# A minibinder against a Streptomyces DksA C4-type domain-containing protein

The binder covered a mixed surface on its target, a DksA C4-type domain-containing protein from Streptomyces: a helix bearing charged and nonpolar side chains, neighbouring strands, and loops, one rich in proline and histidine. The 75-residue minibinder met this surface mainly through its first and third helices. All structures and binding outcomes here were computed, not measured.

Target sequence: MSDLPPAERLAKLHTLEEWLAWQLESTRRKIRDLEQQQKRQAQQYVVEPPIHIHHPEGATVHRAGCTTIRRSVRHMSARDARIALEKDPRMFHACEDCAPGRSLGLTAG

Starting binder: SEVRRAMNNRFRVLERMARTGSYGKKEKKEVRRAIRELKRAIKRGLKDPGVSDEEKEFFRLMEMALEWWEEAYLN

A model of the two together, with the target as the first chain:
């Protein structure tokens, strides 16, 4: 502990407190930004149920913001969209208009 | 695999409905049965340590899509 008067020691502690509060808030902002980035990445794609009860093609995967969407959609990440489109095209297929397979790197051409 | 066979059965039922143009109570009951069997296979696969994490994630995506399909067409 220093030999400073108590008022000076208190002032130094308040300065340290302000600096720590600034560091804490800076860290919290970085966390919020990364959390929003993860949320946006989790919502880069959407999946739409098929149009007709007897339609054999299953659900359609679109890029988020696709203009051909007709029904309510659920969001999916790029990882989930890739898995869906790779495993069985009868359950999930790619929208031909927005071509999510290209943005996912699934088509060789 | 059990999931693959159940998927094939469901699509066979749907393809027959499309071919015959018949979508009545009997056909909907048959589709419900096929979906129930597929969901059962998915549930077993999700608990199977021999199934890869990627394949399990696909099973979860299928389960989501099936529930959506049921909600859209069978309820």
């Amino acid at each position: 502990m220093s030999d400073l008067p108590p008022a000076e020691r208190l002032a130094k502690l308040h300065t340290l407190e302000e600096w720590l509060a600034w560091q804490l808030e800076s860290t919290r902002r970085k966390i919020r930004d990364l959390e929003q980035q993860q949320k946006r990445q989790a919502q880069q794609y959407v999946v739409e149920p098929p149009i007709h009860i007897h339609h054999p093609e299953g659900a359609t995967v679109h890029r988020a913001g696709c203009t051909t969407i007709r029904r309510s959609v659920r969001h999916m990440s790029a990882r989930d969209a890739r898995i869906a489109l790779e495993k069985d095209p009868r359950m999930f297929h790619a929208c031909e208009d927005c071509a999510p397979g290209r943005s996912l790197g699934l088509t060789a051409g | 695999s059990e999931v693959r066979r159940a998927m094939n059965n469901r699509f066979r039922v749907l393809e027959r409905m499309a071919r015959t143009g018949s979508y009545g109570k009997k056909e909907k009951k048959e589709v419900r049965r096929a979906i129930r069997e597929l969901k059962r296979a998915i549930k077993r696969g999700l608990k199977d340590p021999g199934v890869s994490d990627e394949e399990k994630e696909f099973f979860r995506l299928m389960e989501m899509a099936l529930e959506w399909w049921e909600e859209a067409y069978l309820n």

Each mutant was made from, and compared with, the reference, meaning the best binder design up to that point.

## The end of helix 3 and the target's proline-rich loop

W68Y and W69Y replaced two binder tryptophans. Trp68 lay against target Val47, Glu48, Pro49, Val73 and Arg74, and Trp69 against target Pro50 and Ile53. Under these mutations, predicted affinity went down. No reliable pose emerged, and neither change could be blamed alone.

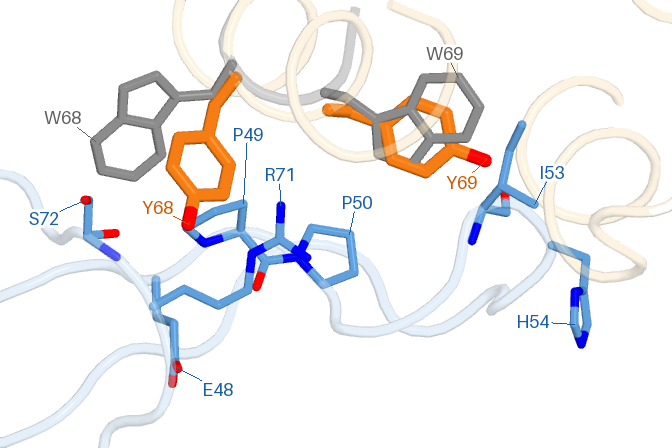
W68Y and W69Y overlaid on the reference pose near target Pro49, Pro50 and Ile53, with old side chains gray, new ones orange and target residues blue. Throughout, dashed lines are the polar contacts of just the one model drawn; the text counts only contacts that most of the models share.

W69Y was next paired with Y73H. Binder Tyr73 had covered target Pro50 through Ile53, hydrogen-bonding to that loop's backbone and to target Arg71. The modelled interface became weaker, and its geometry uncertain. Shrinking both aromatics may have left the loop poorly covered.

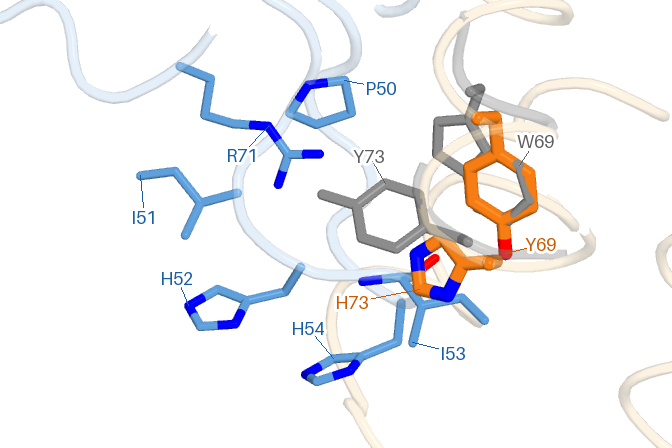
Y73H and W69Y overlaid on the reference pose beside target Pro50 through His54.

Y23T shortened a binder loop residue touching target Ile53 and His54, while W68Q put an amide in the site around target Val47. The predicted outcome was a loss of binding. The binder could not be placed with confidence, perhaps because both mutations removed nonpolar surface.

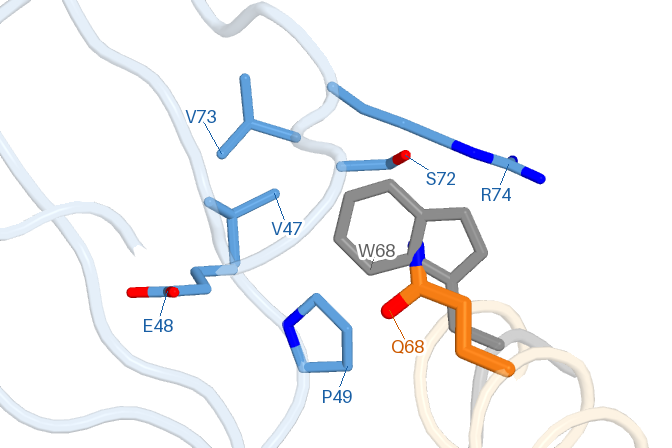
W68Q overlaid on the reference pose near target Val47, Pro49 and Arg74.

## Against the target's helix

N8Y came with F58E. Binder Asn8 had hydrogen-bonded to target Arg90, and binder Phe58 nestled among target Ile83, Ala84, Lys87, Asp88, Met91 and Phe92. Relative to the reference, this made a poorer predicted binder, with no dependable pose. A carboxylate would probably be costly to bury in that largely nonpolar site.

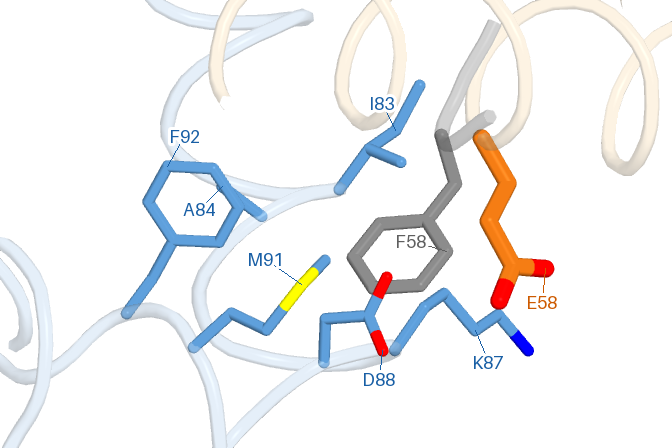
F58E among target Ile83, Met91 and Phe92.

F58D altered the same site, alongside L14Y, where the leucine had only grazed target Ile53. The computed interaction lost strength, and the docking was unresolved. Aspartate offers little packing surface and might repel target Asp88.

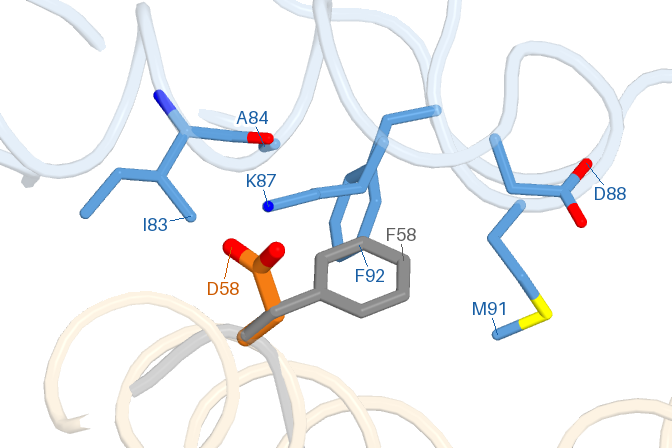
F58D overlaid on the reference pose near target Asp88 and Phe92.

F58I exchanged that ring for a branched chain, and R10E reversed a charge at the fringe of target Met91. Predicted affinity fell. No trustworthy contacts emerged, so either a poor isoleucine fit or the charge reversal could have been responsible.

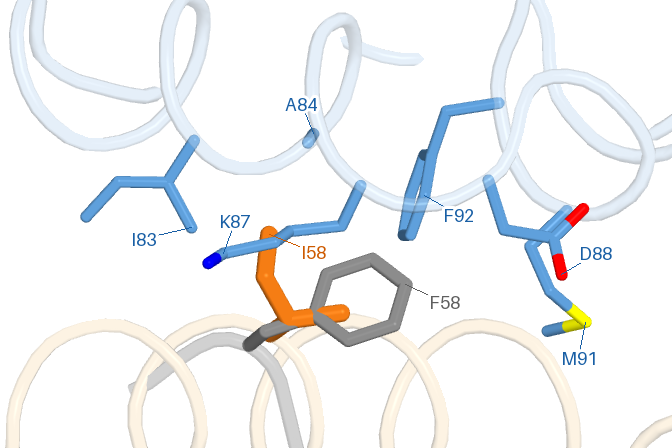
F58I overlaid on the reference pose near target Ile83 and Met91.

F58M was combined with E54R, whose original glutamate touched target Ile83 and formed a salt bridge with target Lys87. The interface became weaker in the prediction, without a settled pose. Losing the ring, the bridge or both may explain this.

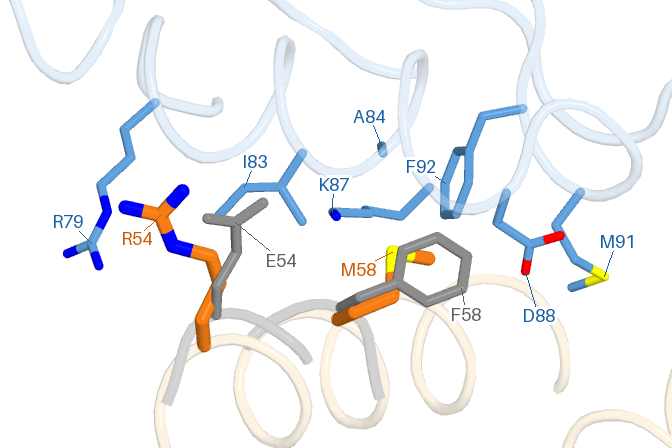
F58M and E54R near target Ile83, Lys87 and Phe92.

N8W replaced the hydrogen-bond partner of target Arg90, and L61S a leucine resting on target Asp80, Ile83, Ala84 and Phe92. The result was a computed loss of binding. The arrangement was uncertain, but serine probably could not replace the leucine's packing.

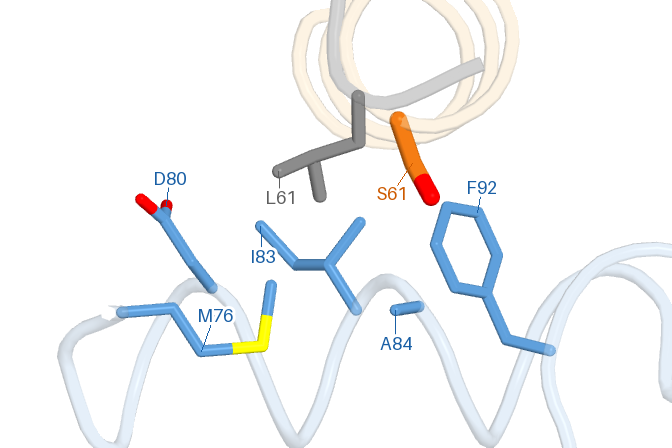
L61S overlaid on the reference pose near target Ile83, Ala84 and Phe92.

## The target's strands and the patch around its Met91

W68M alone changed the tryptophan between target Val47, Glu48, Pro49, Val73 and Arg74. It made a far better predicted binder, which became the reference. Methionine kept the same partners, while binder Glu57 gained a salt bridge to target Arg79 and binder Leu61 reached target Met76. A slimmer, flexible, nonpolar chain may have let helix 3 seat better.

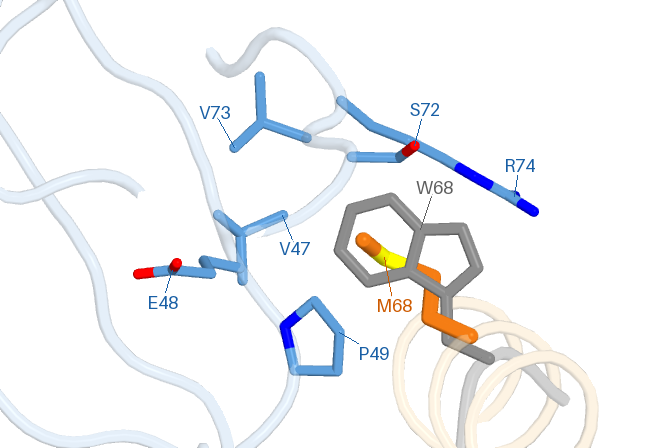
W68M among target Val47, Pro49, Val73 and Arg74.

F11S removed a ring lying on target Pro56 and Arg90, and A65T enlarged an alanine facing target Phe92. The modelled interaction lost much of its strength. Binder Ser11 made no lasting contact, and although Thr65 still met target Phe92, the binder's Glu54 salt bridge and some packing on target Met91 disappeared. Lost aromatic surface or crowding by threonine could have shifted the binder.

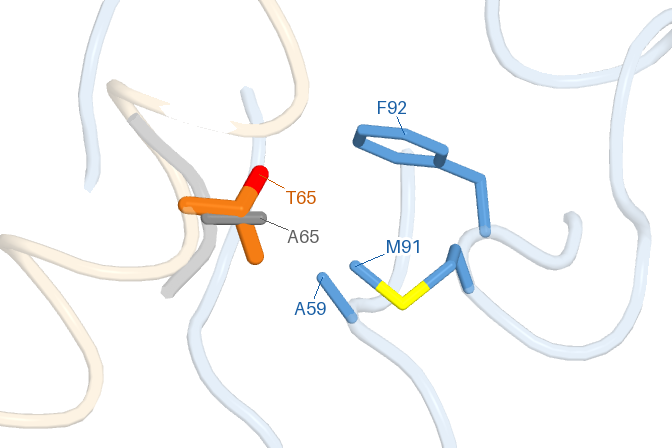
A65T beside target Ala59, Met91 and Phe92.

M7I changed a methionine touching target Asp88 and Met91, and L61F the leucine lodged among target Met76, Ala84 and Phe92. Expected affinity dropped sharply, and no convincing pose remained. Phenylalanine may have overfilled the site, though M7I could also have contributed.

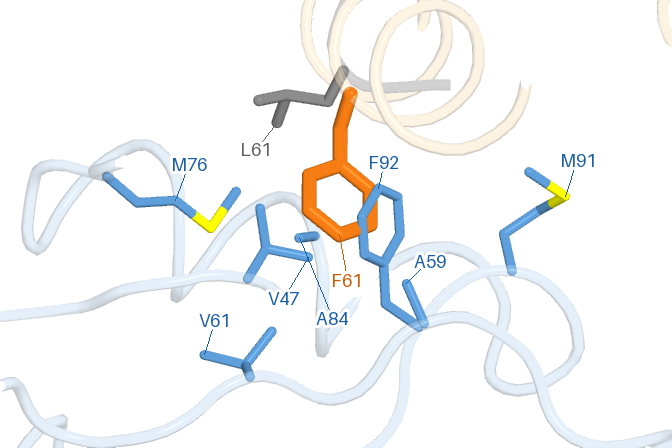
L61F overlaid on the reference pose near target Met76, Ala84 and Phe92.

A18S altered a contact with target His54, and M64E one with target Val47 and Arg74. The predicted interface became far weaker, with the binder's placement in doubt. Any attraction between glutamate and the target's arginine apparently did not offset making both positions polar.

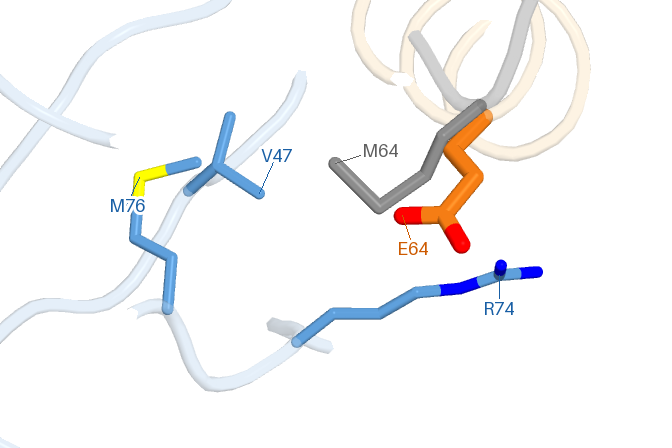
M64E near target Val47, Arg74 and Met76.

F58D then appeared alone, removing the ring between the target's helix and its Met91 and Phe92. The outcome was a large predicted loss of binding. Although no pose was reliable, the effect belonged to this one mutation, suggesting that the site needed nonpolar bulk.

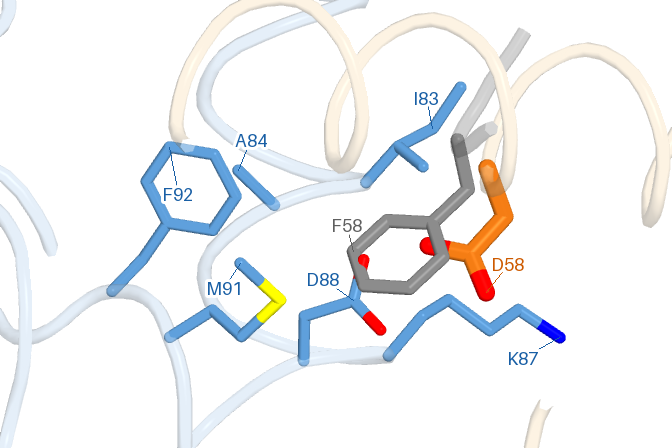
F58D among target Ile83, Asp88, Met91 and Phe92.

R10S shortened the arginine that brushed target Met91. This made a poorer binder in the prediction. Serine had no stable partner, binder Leu14 gained target Pro56, and binder Phe58 lost target Met91. The arginine's own slight contact did not explain the result.

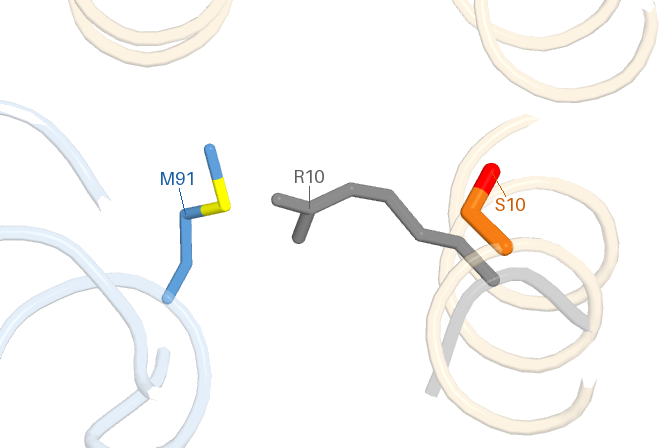
R10S beside target Met91.

## Both ends of the interface

E55D shortened a salt-bridge partner of target Lys87, and W69Y replaced the tryptophan on target Pro50 and Ile53. The computed interaction gained strength, and both mutations joined the reference. Binder Asp55 kept the bridge, while Tyr69 touched target Pro50 and hydrogen-bonded to target His52. That bond may have helped, but W69Y had also appeared in two poorer mutants, so accompanying changes probably mattered.

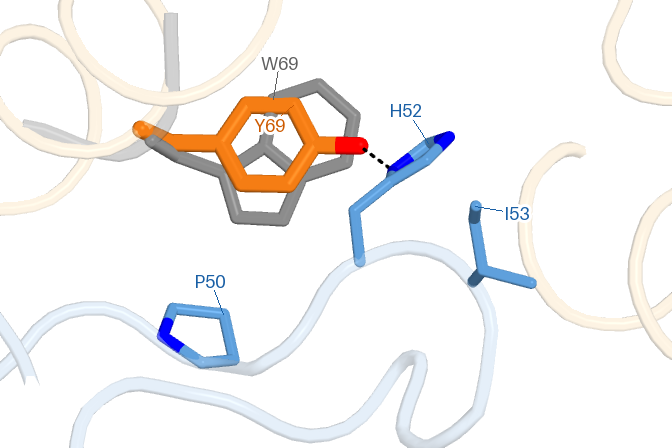
W69Y beside target Pro50, His52 and Ile53.

E57Q neutralised a glutamate that bridged to target Arg79 but sat near the like charge of target Asp80. Y73F removed the hydroxyl from the tyrosine bonded to the target's loop backbone and Arg71. The modelled interface became stronger, and this mutant became the reference. Binder Gln57 hydrogen-bonded to target Asp80, Phe73 covered target Pro50 through Ile53, and helix 1 gained packing on target Ile53 and His54. Relieved repulsion was a plausible cause, though neither mutation was tested alone.

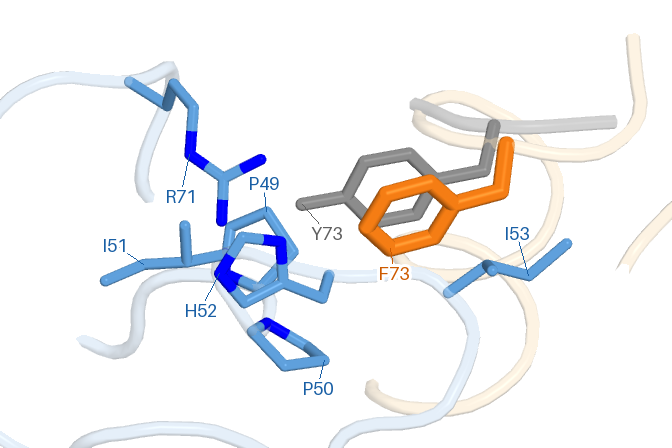
Y73F beside target Pro50 through Ile53 and Arg71.

N8D charged the asparagine bonded to target Arg90, and F73H changed the ring covering target Pro50 through Ile53. The outcome was no real change in predicted binding, so the reference stayed. Binder Asp8 formed a salt bridge with target Arg90, while His73 bonded to the backbone of target Pro50 but covered less of the loop. Polar gains may have balanced lost packing.

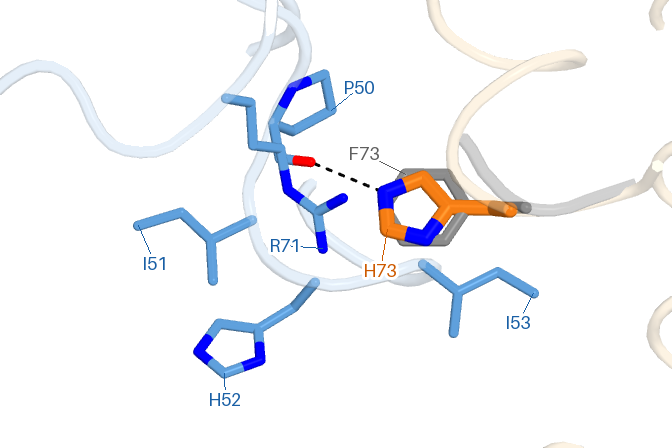
F73H beside target Pro50, His52 and Ile53.

M7K replaced the methionine resting on target Asp88. It made an equivalent predicted binder and was not carried forward. Lysine formed a salt bridge with target Asp88 and touched target Met91, which binder Phe58 no longer reached, so the effects may have cancelled.

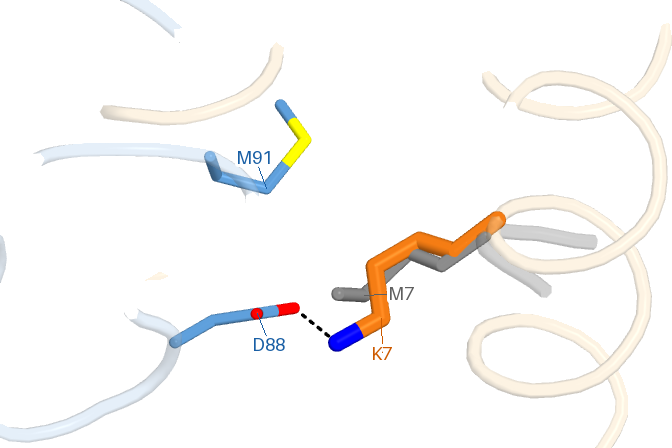
M7K beside target Asp88 and Met91.

## The whole interface

The best design carried E55D, E57Q, W68M, W69Y and Y73F, and was predicted to bind far better than the start.

Final binder: SEVRRAMNNRFRVLERMARTGSYGKKEKKEVRRAIRELKRAIKRGLKDPGVSDEDKQFFRLMEMALEMYEEAFLN

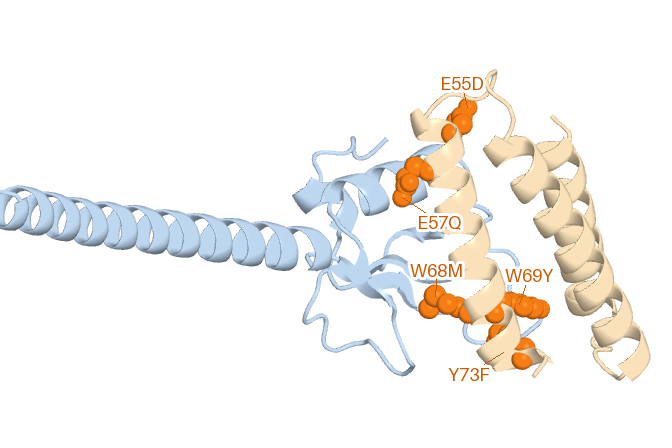
The final complex, with the target pale blue, the binder pale orange and side chains that differ from the start as orange spheres.

The predictions favored a nonpolar face on binder helix 3: Phe58 and Leu61 against the target's helix, small Ala65 over target Phe92, and flexible Met64 and Met68 against target Val47 and Arg74. W68M was the only gain traced to a single mutation. Aromatic rings at binder positions 69 and 73 suited the target's proline-rich loop, acidic residues at 54 and 55 paired with target Lys87, and a neutral amide at 57 suited target Asp80.

The predictions most clearly disfavored aspartate at binder position 58, and also serine in place of binder Arg10. Paired mutations argued, less directly, against other replacements of the binder's Phe58, resizing its Leu61, or making its Phe11 or Met64 polar. Mutants with new salt bridges from binder positions 7 and 8 brought no net predicted gain.